Mutational analysis of a minibinder against an SCP2 domain-containing protein

The target is an SCP2 domain-containing protein from Pseudonocardia.

Target sequence: MSGIPYLTQEWLDMSTAVMEPMPPCPGATFVMQCVMTQAPGGGDVVFHRVFDDGRLLRSVLAAHEAPDVVLWSTYDDSILHLTGGLPEKEAFRSGRIRPEGDVALLRTLTPLSRSAEYLAAVDEIARRTDFSAPSQHA

Starting binder sequence: MEKYSLFAYFDKDDVTFHLYDKKKELLLIANWKDGKERGFKNYMYEESEEEKKLIEKFKEKAREAYEELKEEIEEMPEDDFDFYNVDVE

The predicted pose of the binder on its target:
Amino acid sequence: MSGIPYLTQEWLDMSTAVMEPMPPCPGATFVMQCVMTQAPGGGDVVFHRVFDDGRLLRSVLAAHEAPDVVLWSTYDDSILHLTGGLPEKEAFRSGRIRPEGDVALLRTLTPLSRSAEYLAAVDEIARRTDFSAPSQHA
Amino acid sequence: MEKYSLFAYFDKDDVTFHLYDKKKELLLIANWKDGKERGFKNYMYEESEEEKKLIEKFKEKAREAYEELKEEIEEMPEDDFDFYNVDVE
């Protein structure tokens, strides 16, 4: 019936678990923070992900004290990106996803983010996601 | 000290440069191909001397960045892309 509410800690935990079997991506070791603006209720949703050689170790619904890279997008654009309505190339080229910090680290994930395994994982995450019921985000 | 960020997204076809302020507002976009600016968009509307100097600085920095990147661009696989950034003042 319904999936896991988008951008909750439960959702982040599910996304981490789906990504766990991904192959290693050497050199992709960094903390990525994501800020989704204009969320339901009018605020921002902030979370971070910790990568170790491309392995997603954890995703936490909170700001990190020292992220290596920060990605900014609107809440609505983040949904389009997850569901395939805003491809990665279009998102970066248009400025709808705006990176900050040590952006060279993003390219270390490129072999993974372009892989069939990753794309299938993103599809699975999207299928398990409930986008319909906005809730308070930390 | 640095007030602005120049960011680039590039692939084998071209480079798109963005200039952002400290609040991550998009101020300027330029598209470069074959060593030349092929497109430019200014989202700043004051038309002040300060804006004109910033535009000139952005274009200078974009040209410098393109020169740094052009060899990598020429050697990129068809479906690959990369990023570049530098502080601007």
């Amino acid at each position: 019936m319904s999936g896991i509410p988008y951008l909750t800690q439960e959702w982040l935990d599910m996304s981490t678990a789906v990504m766990e079997p991904m192959p290693p991506c050497p050199g992709a070791t960094f903390v990525m923070q994501c800020v989704m603006t204009q969320a339901p209720g009018g605020g921002d949703v902030v979370f971070h992900r910790v990568f170790d050689d491309g392995r997603l170790l954890r995703s936490v619904l909170a700001a990190h004290e020292a992220p290596d890279v920060v990605l900014w997008s609107t809440y609505d654009d983040s949904i389009l990106h997850l569901t395939g309505g805003l491809p990665e190339k279009e998102a970066f080229r248009s400025g709808r996803i705006r990176p900050e910090g040590d952006v060279a680290l993003l390219r270390t994930l490129t072999p993974l983010s372009r892989s069939a395994e990753y794309l299938a994982a993103v599809d699975e995450i999207a299928r398990r996601t409930d986008f319909s019921a906005p809730s308070q985000h930390a | 000290m640095e007030k602005y960020s120049l960011f680039a997204y590039f692939d084998k076809d071209d480079v798109t440069f963005h200039l952002y302020d400290k609040k991550k507002e998009l101020l300027l976009i330029a598209n470069w191909k074959d060593g030349k600016e092929r497109g430019f968009k200014n989202y700043m509307y004051e038309e002040s001397e300060e804006e004109k100097k910033l535009i000139e600085k952005f274009k200078e920095k974009a040209r410098e960045a393109y020169e740094e990147l052009k060899e990598e661009i020429e050697e990129m696989p068809e479906d690959d892309f990369d990023f570049y950034n530098v502080d601007v003042e």

All structures and effects on binding described here are computed rather than measured.

1. The binder with aspartate 79 mutated to tyrosine is predicted to fall far short of the starting design, which remains the current lead. Asp79 lies in a loop and makes a backbone hydrogen bond to target Arg114. The mutant cannot be placed reliably on the target, so it is unclear whether the lost charge or the bulky ring is responsible.

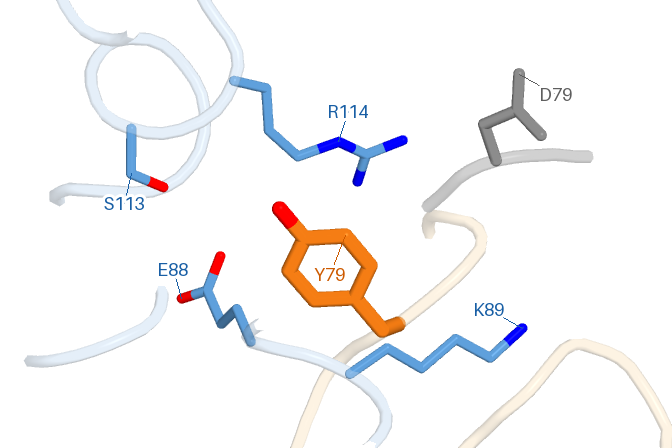
Aspartate 79 to tyrosine, overlaid on the earlier pose near target Glu88, Lys89, Ser113 and Arg114, with the old side chain gray, the new one orange and target residues blue. Only one of the repeated predictions is pictured each time, with dashes for its possible hydrogen bonds; the text follows the consensus of the predictions, so the two can differ.

2. Applied to the current lead, tyrosine 20 to phenylalanine strongly favors predicted binding and is carried forward. In strand 2, Tyr20 rests against target Arg98, whereas Phe20 also reaches target Pro99. Binder Asp11 loses its salt bridge to target Arg93. Removing the hydroxyl may let the ring settle against the nonpolar proline, at least in this sequence background.

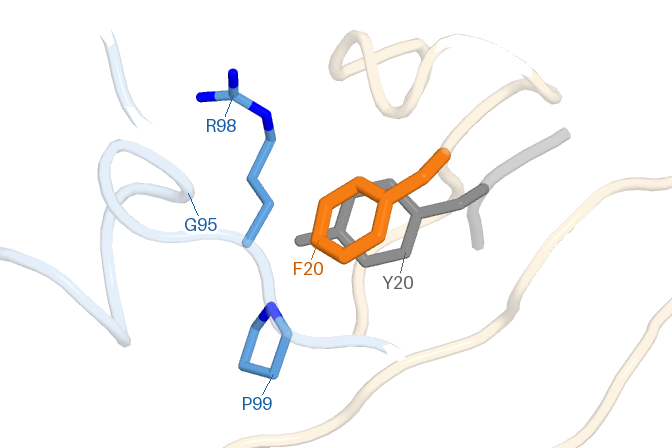
Tyrosine 20 to phenylalanine, with target Gly95, Arg98 and Pro99.

3. Mutating phenylalanine 81 to valine raises the binder's predicted affinity, and this mutant becomes the current lead. The smaller loop residue keeps the backbone hydrogen bond to target Arg107 and the contact with Thr110, but no longer reaches Arg114. Elsewhere, binder Phe7 meets target Phe92, binder Ile29 meets target Ser94, and the Asp11 salt bridge returns. Less bulk here may let the binder's strands seat better.

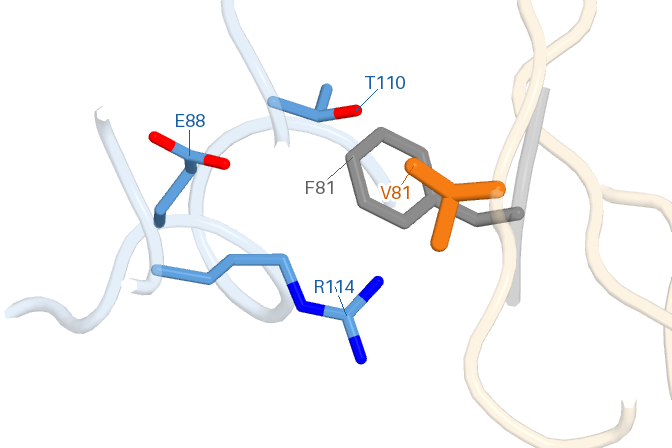
Phenylalanine 81 to valine, with target Glu88, Thr110 and Arg114.

4. For phenylalanine 7 to histidine, phenylalanine 10 to glutamate and aspartate 82 to glutamine together, the prediction is much poorer binding. In the current lead, Phe7 of strand 1 contacts target Phe92, Pro99 and Val103, Phe10 only grazes target Arg93, and Asp82 of strand 5 pairs with target Arg107. No dependable complex emerges for the mutant. A polar histidine on a hydrophobic patch is a plausible cause, but the three effects cannot be separated.

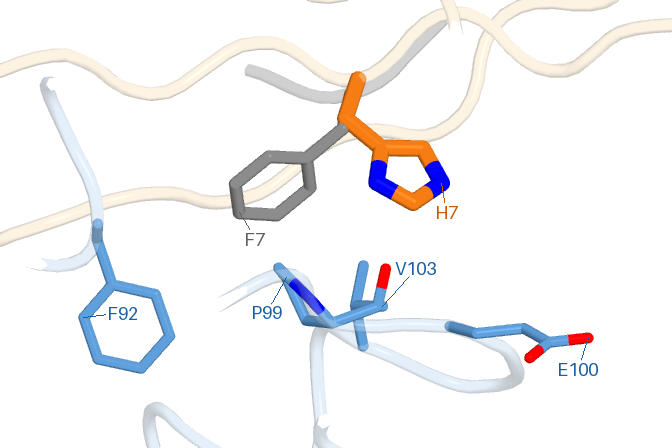
Phenylalanine 7 to histidine, with target Phe92, Pro99, Glu100 and Val103.

5. Were the binder to take on tyrosine 84 to methionine, the expected result would be weaker binding. Either residue at this strand 5 position only brushes target Val103. However, binder Phe7 loses target Phe92, and binder Asp80 and Val81 lose their salt bridge and backbone hydrogen bond, respectively, to target Arg107. Tyr84 may therefore help to position other binder residues.

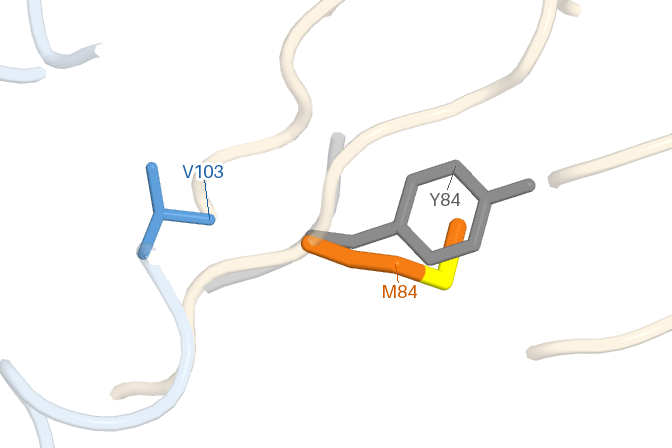
Tyrosine 84 to methionine, with target Val103.

6. The tyrosine 84 to phenylalanine mutant is modelled as a far worse binder than the current lead. Contact with target Val103 stays marginal. Binder His18 gains target Gly95, but binder Phe7, Tyr9 and Asp11 lose contacts with target Phe92, Lys89 and Arg93, respectively. Both replacements at position 84 lack the hydroxyl, which suggests that it has an indirect structural role.

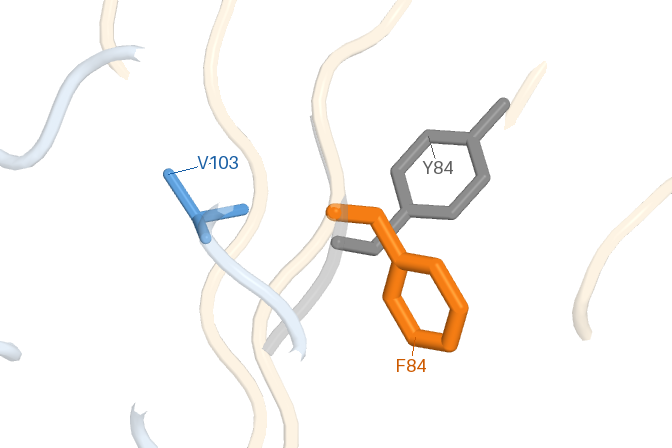
Tyrosine 84 to phenylalanine, with target Val103.

7. The binder with phenylalanine 20 to leucine, aspartate 80 to tryptophan and valine 81 to isoleucine is predicted to underperform the current lead by a wide margin. Leu20 keeps target Arg98 but loses Pro99. In the loop, Trp80 gives up the salt bridge to target Arg107, and Ile81 leans on target Arg114 instead of Thr110, without the backbone bond to Arg107. Lost charge pairing and altered packing may both contribute.

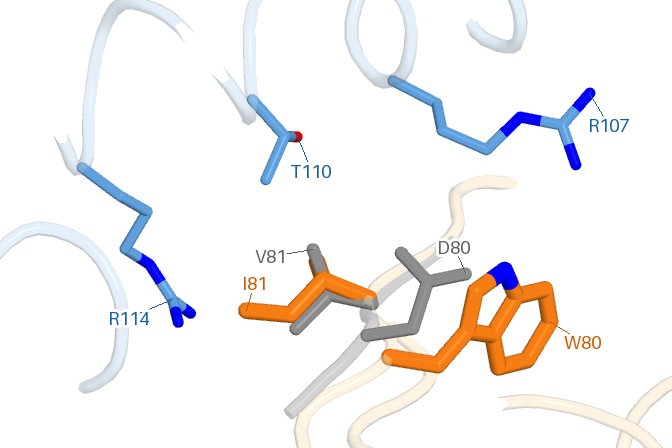
Valine 81 to isoleucine and aspartate 80 to tryptophan, with target Arg107, Thr110 and Arg114.

8. Applied to the current lead, phenylalanine 83 to tryptophan strongly disfavors predicted binding. Phe83, in strand 5, nestles among the target's helical residues Phe92, Val103, Leu106, Arg107 and Thr110. The mutant has no well-defined placement on the target, possibly because the indole is too large for this mostly hydrophobic site.

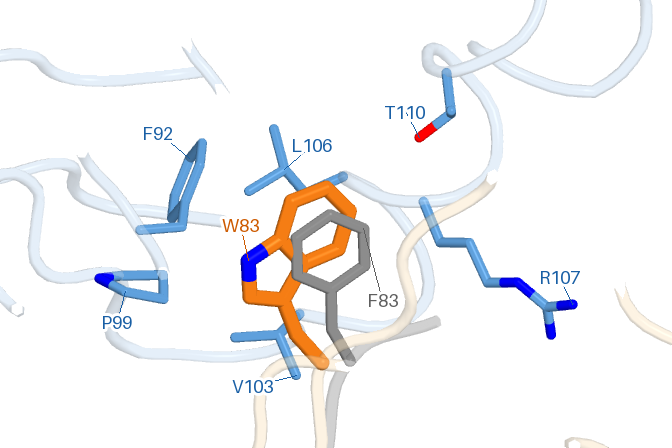
Phenylalanine 83 to tryptophan, with target Phe92, Pro99, Val103, Leu106, Arg107 and Thr110.

9. Returning phenylalanine 20 to tyrosine keeps predicted affinity about the same, and the current lead retains Phe20. Tyr20 holds target Arg98 but not Pro99. Binder Phe7 and His18 lose their interactions with target Phe92, and binder Ile29 leaves target Ser94. These losses do not explain the neutral result, but the large advantage of phenylalanine in mutant 2 appears to depend on the surrounding sequence.

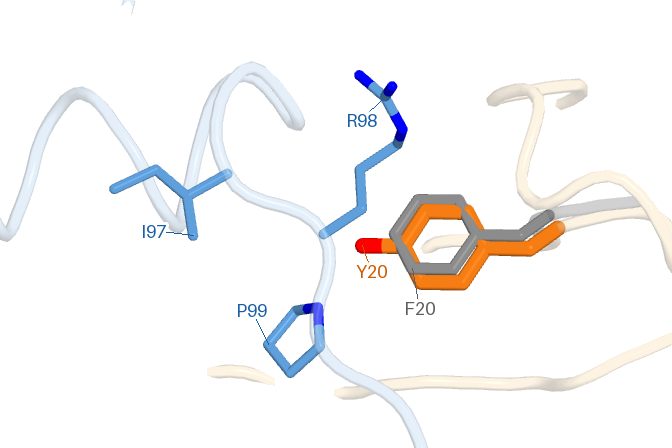
Phenylalanine 20 to tyrosine, with target Ile97, Arg98 and Pro99.

10. For tyrosine 9 to histidine, histidine 18 to tyrosine and asparagine 85 to alanine, the computed outcome is much poorer binding. Tyr9 in strand 1 lies against target Lys89, Phe92 and Arg93. His18 in strand 2 hydrogen-bonds to the target backbone at Phe92 and Arg93, as Asn85 in strand 5 does at Gly101. Such bonds need precise geometry, which the mutations probably disturb, although the mutant's placement is uncertain and no single change can be blamed.

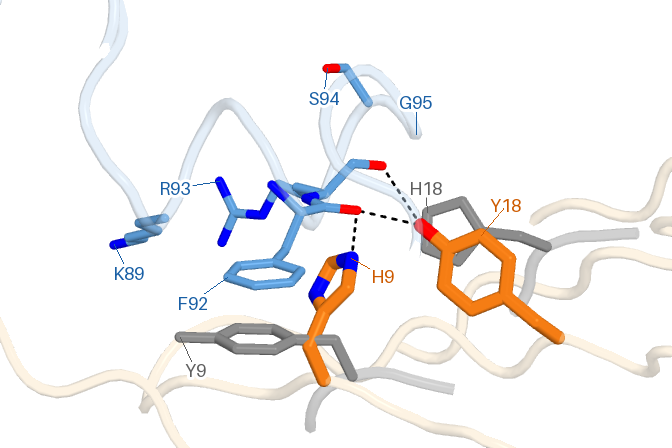
Tyrosine 9 to histidine and histidine 18 to tyrosine, with target Lys89, Phe92, Arg93, Ser94 and Gly95.

11. Were the binder to take on aspartate 14 to glutamate, lysine 24 to methionine and leucine 26 to valine, the expected result would be improved binding. All three are carried forward. The longer Glu14, in strand 2, adds packing and a salt bridge to its backbone bond with target Arg93. In the loop, Met24 loses the salt bridge to target Glu100 but lies against Trp72, Glu100 and now Arg98. Val26 turns glancing contacts with target Gly95 and Arg98 into firm ones. Closer packing may explain the gain, which cannot be assigned to one mutation.

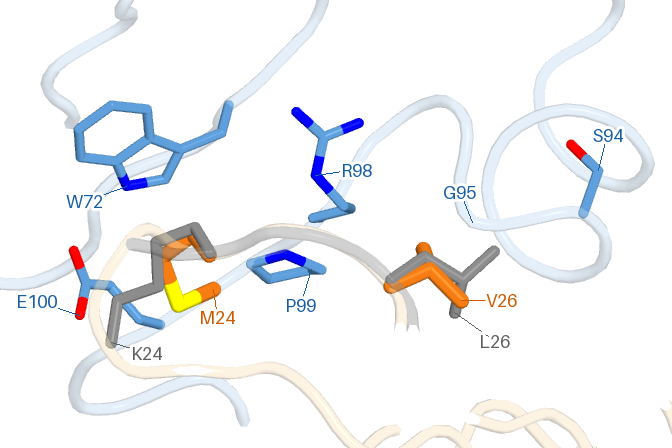
Lysine 24 to methionine and leucine 26 to valine, with target Trp72, Ser94, Gly95, Arg98, Pro99 and Glu100.

12. The phenylalanine 83 to glycine mutant is modelled as a far worse binder than the current lead. Gly83 vacates the site that the ring fills and only skims target Val103 and Ala104. Binder Tyr9 and Glu14 lose their backbone bonds to target Arg93, and a new salt bridge from binder Asp79 to target Lys89 does not compensate. Together with mutant 8, this suggests a site sized for phenylalanine.

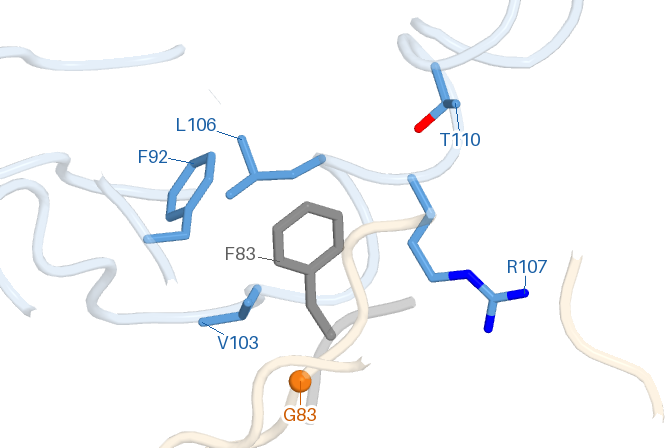
Phenylalanine 83 to glycine, with target Phe92, Val103, Leu106, Arg107 and Thr110.

13. The binder with aspartate 82 to serine is predicted to roughly match the current lead and is not adopted. Ser82 still touches target Arg107 but cannot form the salt bridge, and binder Glu14 loses its own bridge to target Arg93. Binder Val81 regains the backbone bond to target Arg107 lost in mutant 11, which may offset these losses.

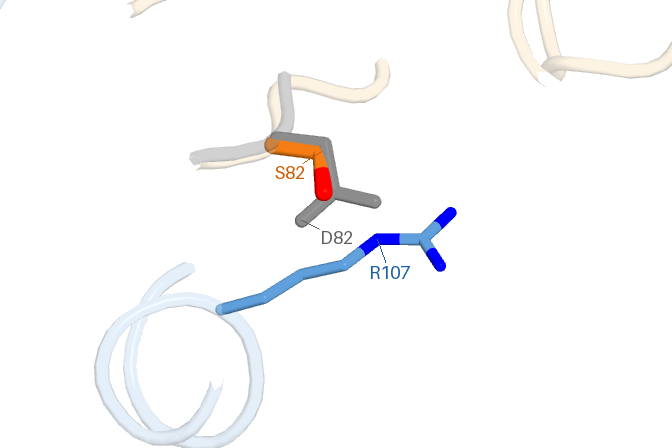
Aspartate 82 to serine, with target Arg107.

14. Applied together to the current lead, phenylalanine 7 to methionine, phenylalanine 10 to histidine and glutamate 14 to aspartate strongly disfavor predicted binding. Met7 still contacts target Pro99 and Val103, His10 makes no lasting contact, and Asp14 keeps only the salt bridge to target Arg93. Binder Tyr9 and Thr16 also lose hydrogen bonds to that arginine, so a loosened network may be responsible. As in mutant 4, the roles of Phe7 and Phe10 are not isolated.

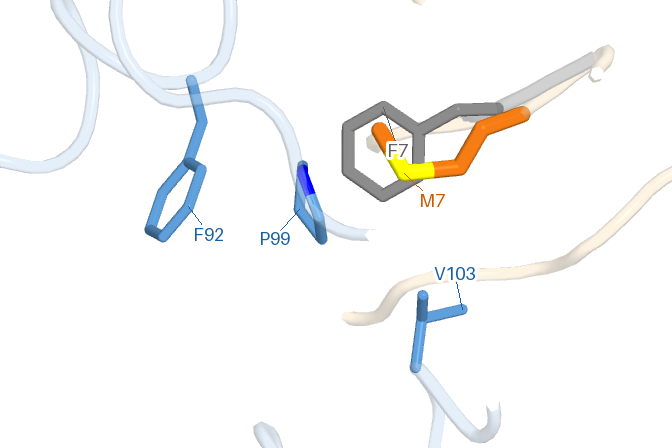
Phenylalanine 7 to methionine, with target Phe92, Pro99 and Val103.

15. Mutating aspartate 79 to glutamate sharply lowers the binder's predicted affinity. The charge and the backbone bond to target Arg114 persist, and binder Asp11 and Phe20 gain packing with target Lys89 and Pro99, respectively. However, binder Tyr9 and Glu14 lose their backbone bonds to target Arg93. The local contacts do not explain the drop, but taken with mutant 1 it suggests that the loop needs the short aspartate.

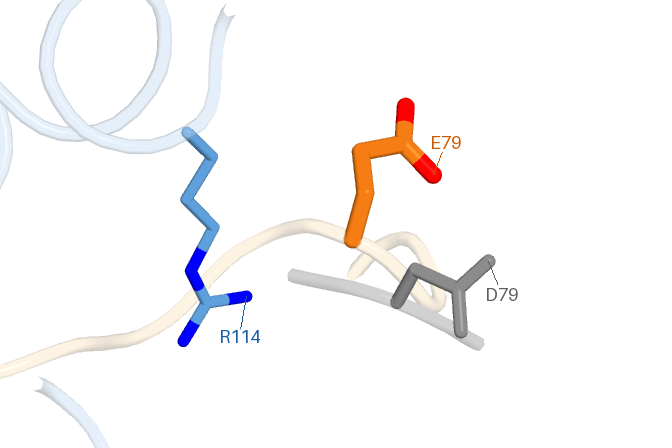
Aspartate 79 to glutamate, with target Arg114.

16. For aspartate 82 to glycine, the prediction is essentially unaffected binding, and the current lead stands. Gly82 loses the salt bridge and scarcely reaches target Arg107, but binder Val81 again recovers its backbone bond there, and binder Asp79 pairs with target Arg114. As with serine, neighboring residues appear to compensate.

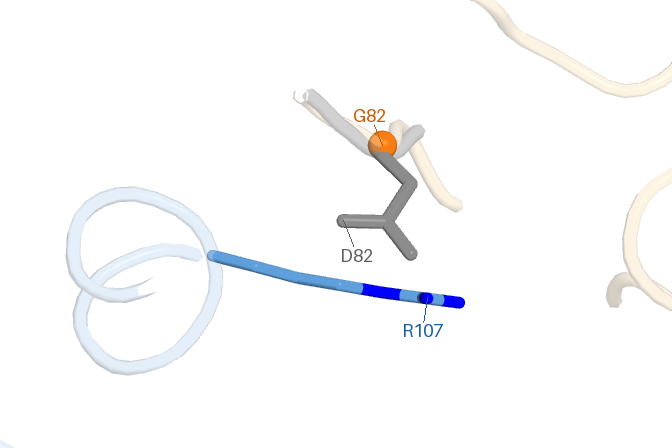
Aspartate 82 to glycine, with target Arg107.

17. Were the binder to take on glutamate 25 to glycine, the expected result would be a large loss of binding. This loop position has minimal contact with target Arg98 before and after. Binder Lys22 gains target Trp72 and Glu100, but binder Phe7 leaves target Val103, and binder Tyr9 and Glu14 lose their backbone bonds to target Arg93. Glycine may make the loop more flexible and shift how the binder sits.

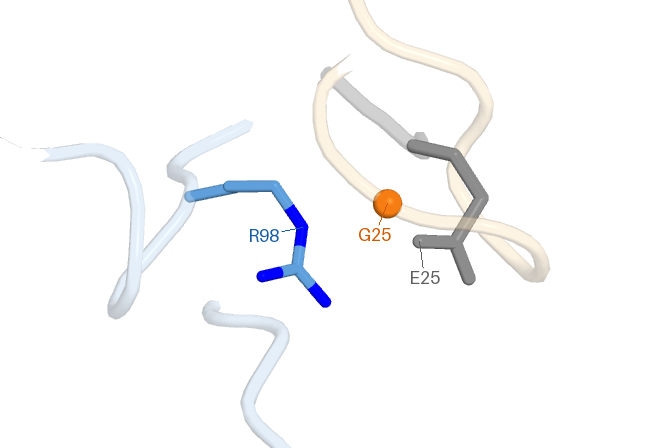
Glutamate 25 to glycine, with target Arg98.

18. The glutamate 14 to methionine mutant is modelled as about as good a binder as the current lead and is not adopted. Met14 loses the salt bridge to target Arg93 but preserves the packing and the backbone hydrogen bond. A side chain long enough to lie along the arginine may matter more here than a negative charge.

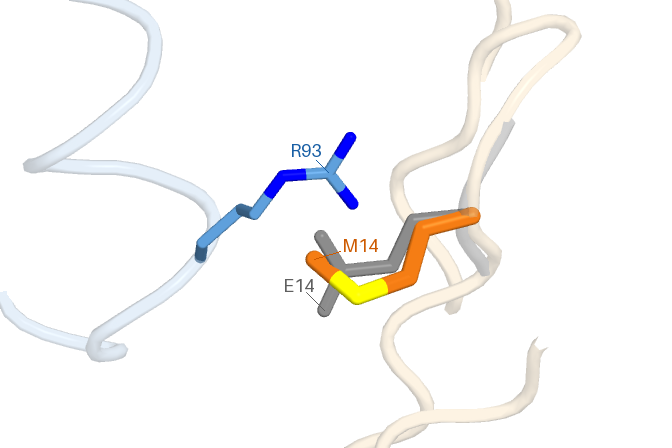
Glutamate 14 to methionine, with target Arg93.

The best design overall is mutant 11, which combines tyrosine 20 to phenylalanine, phenylalanine 81 to valine, aspartate 14 to glutamate, lysine 24 to methionine and leucine 26 to valine. It is predicted to bind far better than the starting design, and its interface is modelled with confidence.

Final binder sequence: MEKYSLFAYFDKDEVTFHLFDKKMEVLLIANWKDGKERGFKNYMYEESEEEKKLIEKFKEKAREAYEELKEEIEEMPEDDVDFYNVDVE

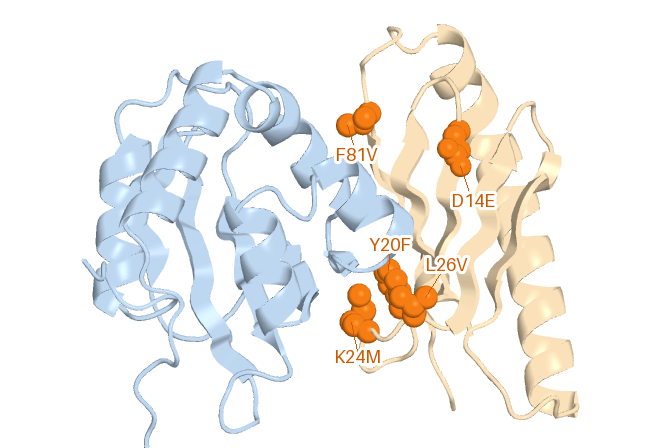
The final complex, with the target pale blue, the binder pale orange and the side chains that differ from the start as orange spheres.

The predictions favor a binder that covers the target's hydrophobic patch and holds the arginines around it. Phenylalanine at position 83 suits the site lined by target Phe92, Val103 and Leu106, with binder Phe7 alongside on target Pro99 and Val103. Binder Tyr9, Asp11, Thr16, His18 and a long side chain at position 14 surround target Arg93, and lost hydrogen bonds there repeatedly accompany weaker predicted binding. An aromatic ring at position 20 and nonpolar residues at 24 and 26 suit target Arg98, while binder Asn85 bonds to the backbone of target Gly101. Toward target Arg107, Thr110 and Arg114, the favored loop carries aspartates at 79 and 80 and a compact valine at 81, although Asp80 is never changed alone.

The charges at binder positions 14 and 82 each appear dispensable. The predictions argue against enlarging or removing the ring at 83, lengthening the side chain at 79, placing glycine at 25 and replacing Tyr84, even though the last two positions hardly meet the target.